The target is a GYD family protein.

Target sequence: MPTYATLVDLADRDIQNAQDLATIWGDVRTEFEEQGADLRDSYAALGEHDFIILFETDDTEAAFKSALTLHRHGLEGQTMRIVDTADFSTVVDEI

Starting minibinder sequence: PELEVDRSNPNYVDFTYGRQRIRINPGDDEGRPFAPGSPEHEARARELVATARRAVAEFLAAQ

Predicted structure:
């Protein structure tokens, strides 16, 4: 199943307390599920980005809709499709 | 904002909608990329663009 990673930043810095962030991420998870995506992991990041998330879907349209859902919550995202590096060993063996 | 599509790099398609950025390499159903310049690569890239446009249209309709 295709997996995506998104580097996330808050567009609105007025959203900074833990309760508001918990509500946002709870709503995001629910909306991802409604789009057919599974929000596997979400992390607050202590660096250049505010959050890092992983989500899965086999429906490319759901991946686009999920990324757009972040926009609705004032979250900016850079989304990329990712593959497990363990799959590199399998590919080498089969080449 | 409007959906912007950038295909200047032959390895992937970049989508921008406001401050959302999405990069996808055209590939098979398991995500393995097709060779750039192949008919399969071009067909999947066009499909991705069409899919992104539908997703944006539905997103705007739901606002």
């Amino acid at each position: 199943m295709p997996t995506y990673a998104t580097l996330v930043d808050l567009a609105d810095r007025d959203i900074q307390n833990a309760q508001d962030l918990a509500t946002i991420w709870g709503d995001v998870r629910t909306e991802f599920e409604e789009q057919g995506a599974d929000l596997r992991d979400s992390y607050a990041a202590l660096g250049e980005h505010d959050f890092i998330i992983l989500f899965e879907t086999d429906d490319t349209e759901a991946a686009f809709k999920s990324a757009l859902t972040l926009h609705r919550h004032g979250l900016e995202g850079q989304t990329m499709r990712i593959v497990d590096t363990a799959d590199f060993s399998t590919v080498v063996d089969e080449i | 904002p409007e959906l912007e599509v950038d295909r200047s790099n032959p390895n992937y398609v970049d989508f921008t909608y406001g401050r959302q950025r999405i990069r996808i390499n055209p590939g098979d159903d398991e995500g393995r990329p097709f060779a750039p310049g192949s008919p399969e690569h071009e067909a999947r890239a066009r499909e991705l663009v069409a899919t992104a446009r539908r997703a944006v249209a539905e997103f705007l309709a739901a606002q």

All structures and outcomes described here are computational predictions, not experimental measurements.

## Candidate 1: I24F and N25P

Given I24F and N25P, predicted binding to the target rises. In the binder's third strand, I24 contacts only target F64, whereas the larger F24 also reaches target Y4 and T60. The adjacent loop loses a glancing contact with target R81 when N25 becomes proline, but binder D29 gains a backbone hydrogen bond to that arginine. Wider packing or a stiffer loop could account for the gain, and the two cannot be separated here. This candidate becomes the incumbent, and both replacements are carried forward.

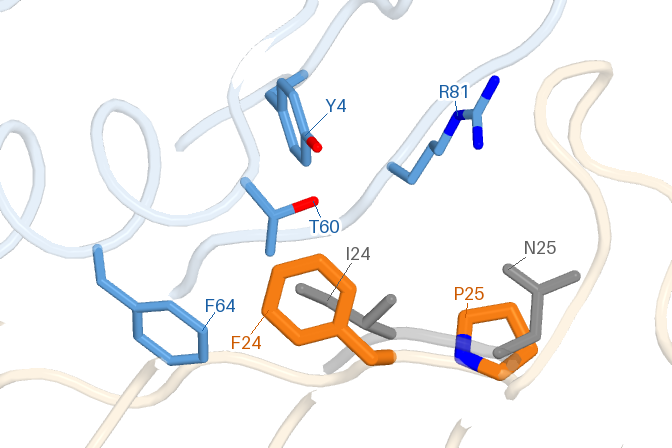
I24F and N25P, with old side chains in gray, new ones in orange, and target Y4, T60, F64 and R81 in blue. Dashes in these pictures mark polar contacts in a single prediction; the description keeps to bonds found in a majority of the models.

## Candidate 2: I22P and D28L

When I22P and D28L are introduced, the predicted complex is far weaker, and no reliable binding arrangement emerges. Binder I22 rests against target F64, A67 and T79, between residues that pair with the target's backbone. Proline lacks an amide hydrogen and fits strands poorly, so it may disrupt this pairing. Binder loop residue D28 only grazes target R81, although its replacement could also contribute.

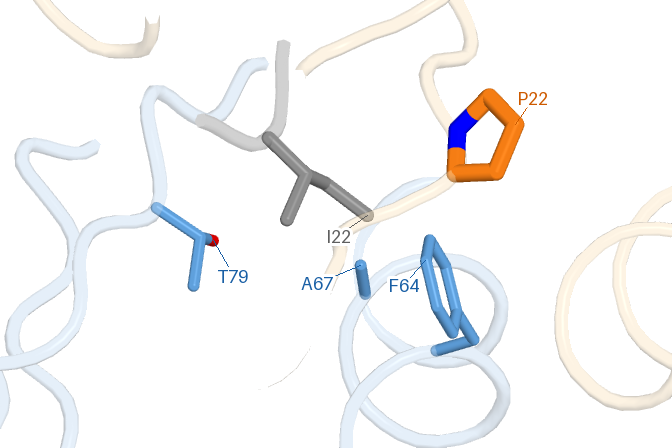
I22P laid onto the incumbent's pose, beside target F64, A67 and T79.

## Candidate 3: N11L and Q20S

Under N11L and Q20S, the interface is expected to become weaker. Binder loop position 11 makes no lasting target contact with either side chain. In the third strand, binder Q20 lies against target A67 and H71 and hydrogen-bonds to the backbone of L75 and G77. Serine retains the G77 bond and adds one to H71, but loses A67 and L75, suggesting that it is too short. Binder R19 also loses its backbone bond to target G77, and binder F59 its contact with target H71.

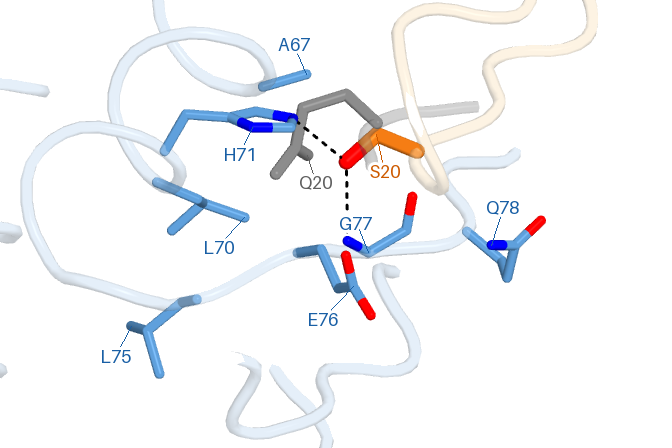
Q20S among target A67, H71, L75 and G77.

## Candidate 4: D29Q and F59K

Within the binder, D29Q and F59K decrease predicted affinity for the target. Loop position 29 keeps its backbone hydrogen bond to target R81. On the binder's helix, F59 covers target L68, H71 and R72, whereas lysine retains only the L68 packing and brings a positive charge close to R72. Lost aromatic packing and charge repulsion are plausible causes.

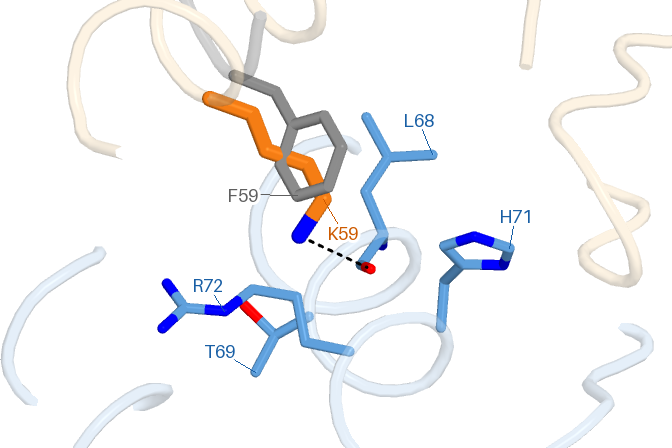
F59K beside target L68, H71 and R72.

## Candidate 5: R19N and G31Q

Here R19N and G31Q are examined. Predicted binding is essentially unaffected, and neither is retained. Binder loop residue 19 exchanges a salt bridge with target E76 for a hydrogen bond and packing with H71, while keeping its E76 packing and its backbone bond to G77. Binder position 31 loses a faint contact with target R81. Contacts of binder Y17, Q20 and D29 with target H71, G77 and R81, respectively, also disappear, so gains and losses may cancel.

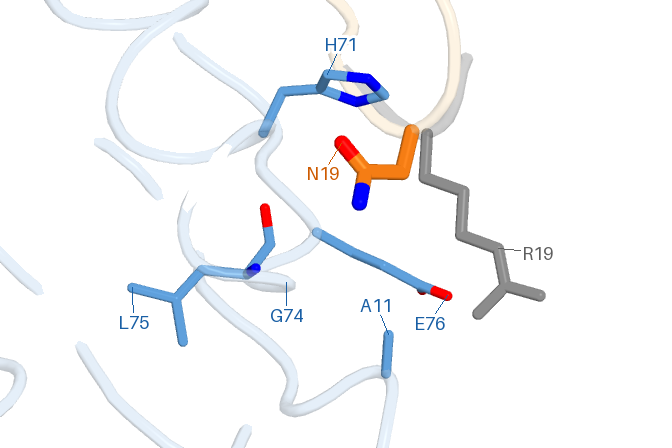
R19N near target H71, L75 and E76.

## Candidate 6: F15L and A55K

Given F15L and A55K, computed binding drops sharply, and the binder cannot be placed with confidence. F15, in the binder's second strand, contacts target F64, while helical A55 sits just within reach of target E61, F64, K65 and L68. Leucine removes an aromatic partner of F64, and lysine puts a long, positive side chain near K65 and a hydrophobic surface. Either could be responsible.

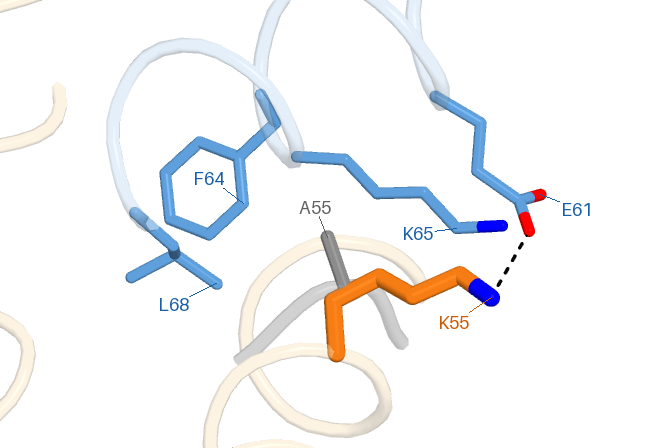
A55K facing target E61, F64, K65 and L68.

## Candidate 7: Q20S and F59E

When Q20S and F59E are introduced, the modelled complex is weaker. Binder S20 keeps only the hydrogen bond to target G77. Binder E59 touches target L68 and forms a salt bridge with R72, but gives up the ring's packing against H71 and R72. Binder R19 loses its backbone bond to target G77, and binder R21 its contact with target Q78. The new charge pairs, including binder R32 with target E94, apparently do not offset these losses.

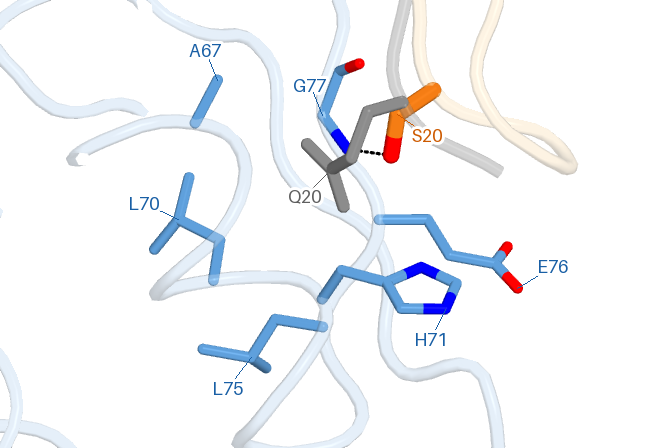
Q20S with target A67, H71, L75 and G77.

## Candidate 8: R23H and G31D

Under R23H and G31D, the interface is predicted to weaken. Binder strand position 23 keeps its backbone hydrogen bond with target T79, and binder loop position 31 merely shifts a marginal contact from target R81 to V83. These contacts do not explain the decline.

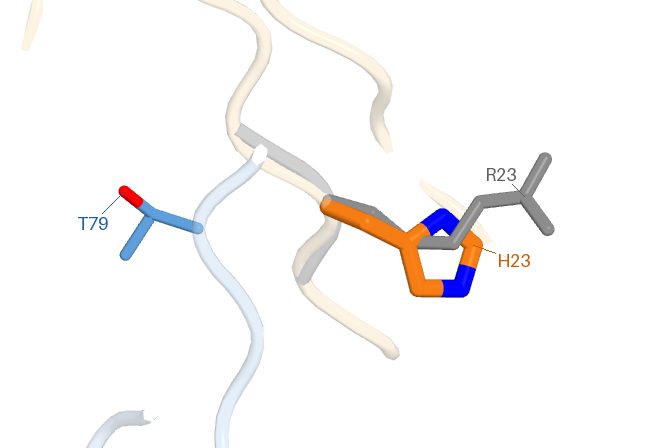
R23H next to target T79.

## Candidate 9: I22M and E58A

Within the binder, I22M and E58A leave predicted affinity about the same, so the incumbent stays. Methionine, also hydrophobic, meets the same target residues as isoleucine: F64, A67 and T79. On the binder's helix, E58A removes both a salt bridge with target K65 and a like-charge approach to target E61, effects that may balance. Binder A55 gains packing against target F64, while binder F24 and R54 lose packing against target T60 and E61, respectively.

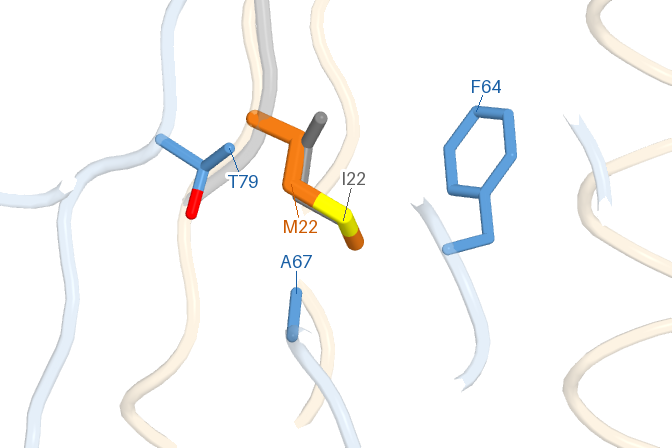
I22M against target F64, A67 and T79.

## Candidate 10: I22M and F59Y

Here I22M is examined with F59Y. Modelled binding is little affected, and neither replacement is adopted. Binder M22 again contacts target F64, A67 and T79, and binder Y59 covers target L68, H71 and R72 as phenylalanine does. Preserving the hydrophobic strand residue and the aromatic ring appears sufficient to maintain the fit.

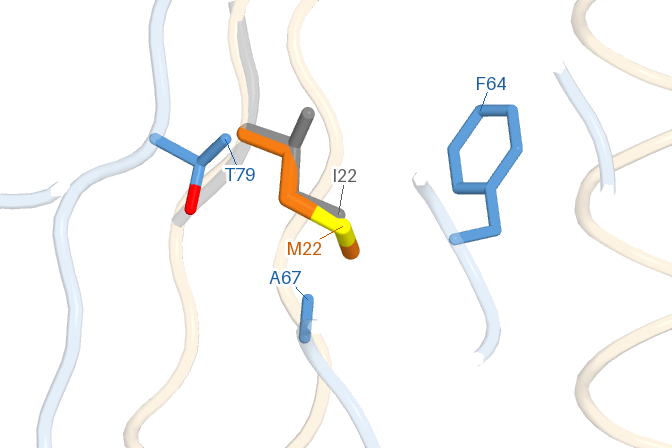
I22M with neighbouring target residues F64, A67 and T79.

## Candidate 11: R21E and A55W

Given R21E and A55W, predicted binding drops. Despite its charge reversal, binder strand position 21 keeps its backbone bonds to target G77 and T79 and its contact with Q78. Unlike the small alanine, binder W55 spreads over target T60, E61, F64 and K65 and hydrogen-bonds to E61. Binder F24, V56 and F59 gain contacts, but binder Q20, D29 and T51 lose theirs with target A67, R81 and T60, respectively. The bulky ring may shift the binder's seating, although a cost from the charge reversal cannot be excluded.

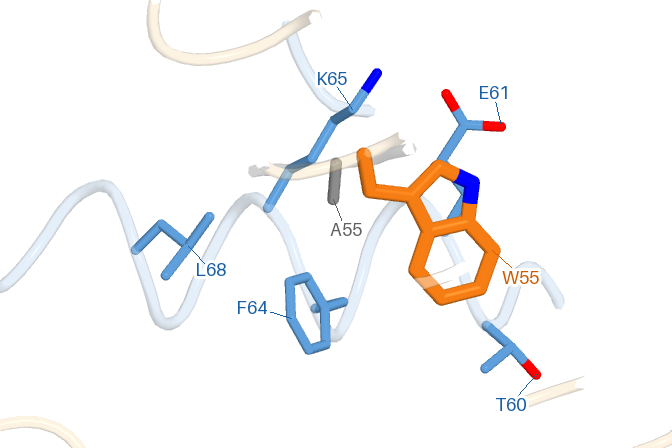
A55W over target T60, E61, F64 and K65.

## Candidate 12: Q20L and F59D

When Q20L and F59D are introduced, the computed complex is much weaker and its geometry uncertain. Leucine cannot reproduce the side-chain hydrogen bonds from binder Q20 to the backbone of target L75 and G77. Aspartate, short and charged, is a poor substitute for the ring of binder F59 against target L68, H71 and R72. Both losses may contribute.

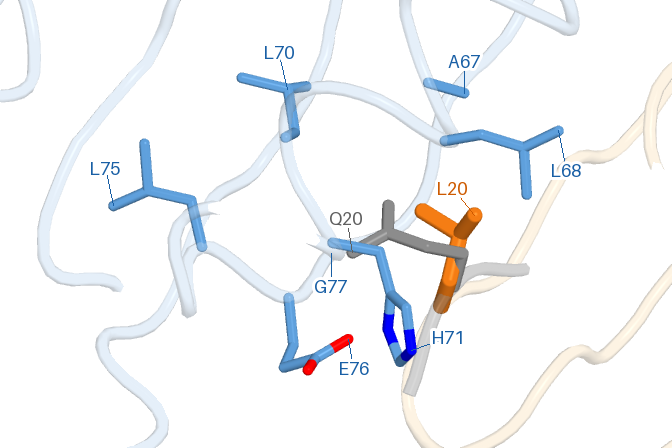
Q20L near target A67, H71, L75 and G77.

## Candidate 13: I22V and T51A

Under I22V and T51A, the interface is predicted to become far stronger. Binder V22 keeps contact with target F64 and T79 but no longer reaches A67. On the binder's helix, A51 meets target T60, E61 and F64, as threonine does. Binder A55 now packs against target F64, while binder F24 leaves target T60. Smaller side chains may let the binder settle more closely around F64, but these modest contact changes do not fully explain so large a gain, and neither replacement is tested alone. Both are carried forward in the new incumbent.

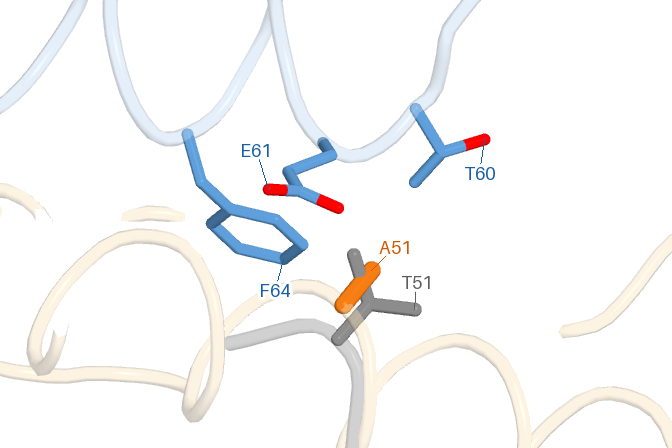
T51A opposite target T60, E61 and F64.

## Candidate 14: R19F and A52K

Within the binder, R19F and A52K greatly decrease predicted affinity. Binder F19 preserves the contact with target E76 and the backbone bond to G77, and additionally reaches target A11. Helix position 52 still contacts target F64, but binder A51 and V56 lose target T60 and L68, respectively. A long, charged lysine in place of alanine against this aromatic ring may displace the helix, though the effect of R19F is not separable.

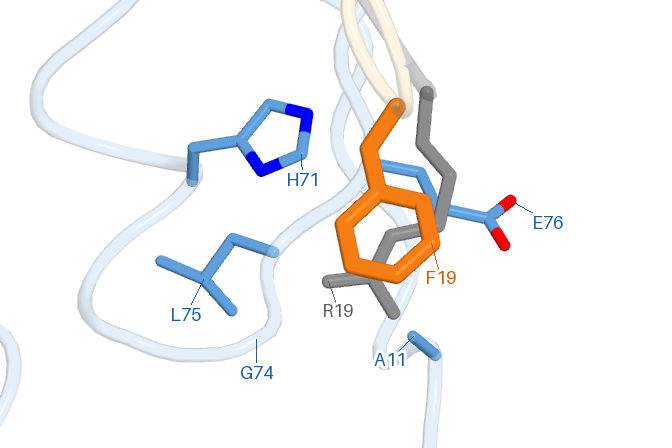
R19F near target A11, H71 and E76.

## Candidate 15: Q20Y and G31Y

Here Q20Y and G31Y are examined. Predicted binding is greatly diminished, with no dependable model of the complex. In the incumbent, binder Q20 fits against target A67 and H71 and bonds to the L75 backbone, an arrangement that a rigid tyrosine may be unable to adopt. Binder G31 only brushes target R81 and V83, but replacing glycine with a large ring could also distort its loop.

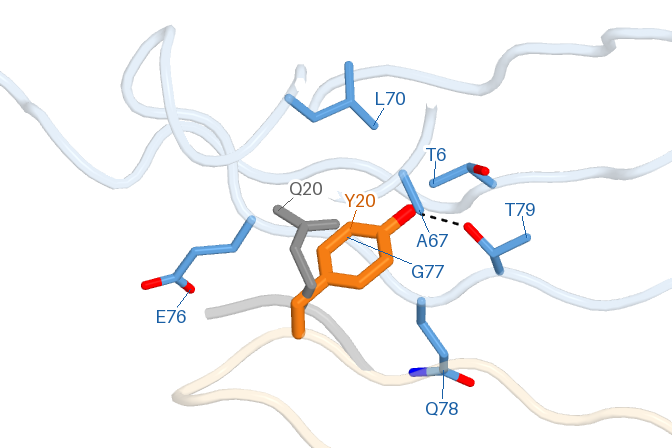
Q20Y amid target A67, L70, E76 and G77.

## Candidate 16: F15Y and F59E

Given F15Y and F59E, modelled binding drops. Binder Y15 maintains the aromatic contact with target F64. Binder E59 contacts target L68 and R72 and forms a salt bridge with the latter, but loses H71. As in candidate 7, a complementary charge seems not to compensate for the missing ring, although the added hydroxyl at position 15 may carry its own cost.

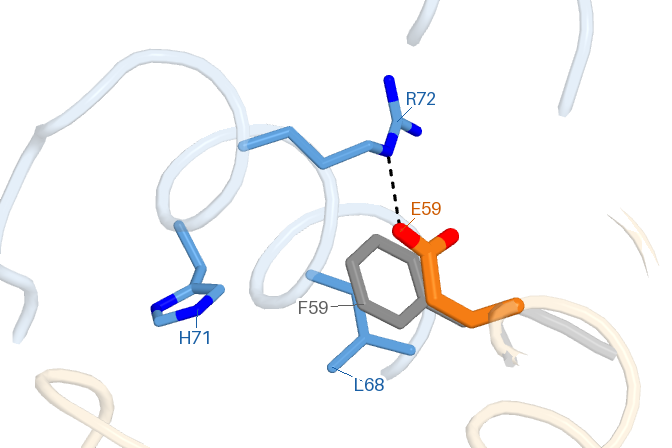
F59E beside target L68, H71 and R72.

## Candidate 17: Q20I and A52I

When Q20I and A52I are introduced, the complex is expected to be far weaker, and the binder's placement is unresolved. Isoleucine at binder position 20 has no side-chain amide to bond with the backbone of target L75. At binder position 52, it adds branched bulk where alanine already touches target F64. Together with candidate 14, this suggests limited room there, though neither candidate isolates that position.

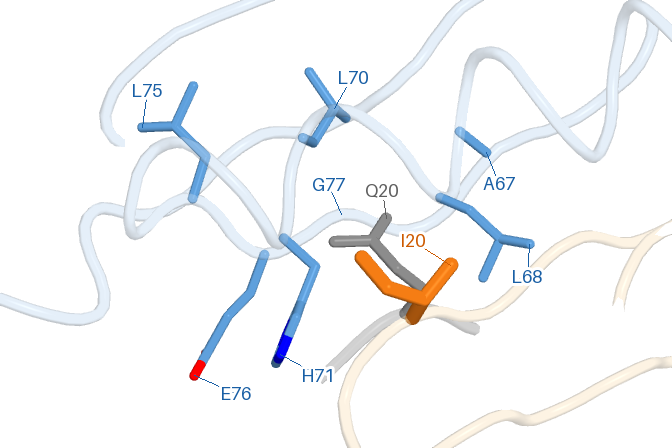
Q20I near target A67, H71 and L75.

## Candidate 18: G18T and Q20L

Under G18T and Q20L, the computed interface becomes much weaker, and no trustworthy bound structure results. Leucine again removes the polar group that links binder position 20 to the backbone of target L75. Binder G18 has only slight contact with target H71, but it lies in the loop entering the third strand, where threonine may restrict a conformation available to glycine.

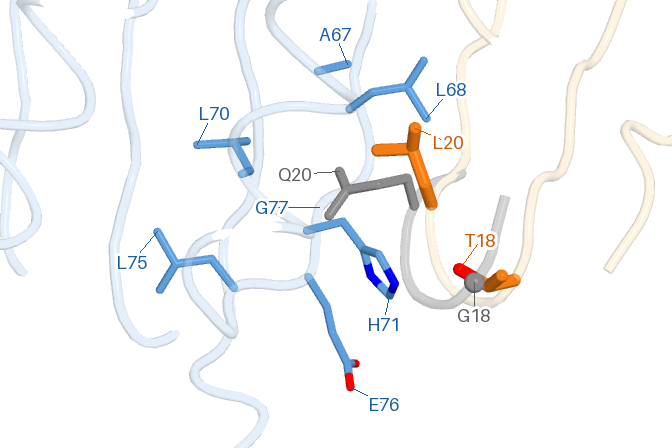
Q20L and G18T with target A67, L68, H71 and L75.

## Candidate 19: V22M and F24I

Within the binder, V22M and F24I do not appreciably alter predicted affinity, and the incumbent is kept. Binder M22 retains target F64 and T79 and adds A63. In the incumbent, binder F24 contacts target Y4, F64, T79, M80 and R81, of which isoleucine keeps only F64. Binder R21 and V56 also lose target Q78 and L68, respectively. Methionine may compensate for the smaller residue at position 24, or the ring's extra contacts may contribute little. In either case, neither V22 nor F24 appears indispensable.

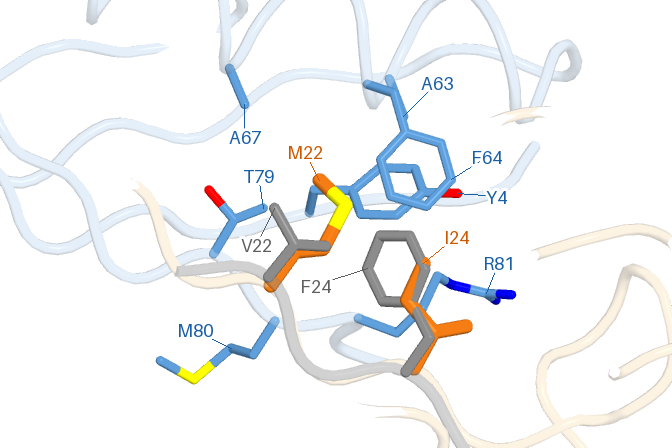
F24I and V22M with target Y4, A63, F64, T79, M80 and R81.

## Final design and target preferences

The best design overall is candidate 13, which carries I22V, F24 from the I24F replacement, N25P and T51A. It is predicted to bind far better than the starting design, with a confidently modelled interface.

Final sequence: PELEVDRSNPNYVDFTYGRQRVRFPPGDDEGRPFAPGSPEHEARARELVAAARRAVAEFLAAQ

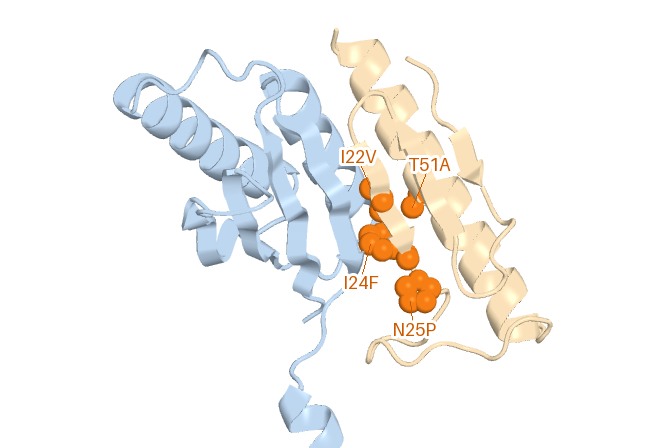
The final complex, with the target in pale blue, the binder in pale orange, and side chains that differ from the start as orange spheres.

The predictions favor a binder that pairs a strand with the target's strand and covers the adjacent helix around target F64, L68 and H71. Because replacements come in pairs, the preferences at single positions are inferences. Binder R21 and R23 supply backbone hydrogen bonds to target T79, and binder R19 and R21 to target G77. Glutamine is favored at binder position 20, where it combines packing with a hydrogen bond to the target backbone; every candidate with serine, leucine, isoleucine or tyrosine there fares worse.

Around target F64, the predictions favor hydrophobic binder residues: phenylalanine at 15, valine, isoleucine or methionine at 22, and phenylalanine or isoleucine at 24, followed by proline at 25. The facing binder helix does best with small side chains, namely alanine at 51, 52 and 55. Binder position 59 suits phenylalanine or tyrosine, which joins binder Y17 in covering target L68 and H71. The salt bridges of binder R19 and E58 appear more dispensable. Features to avoid in the binder are proline at strand position 22, loss of the glutamine at 20, bulky residues at 52 or 55, and a charge of either sign at 59.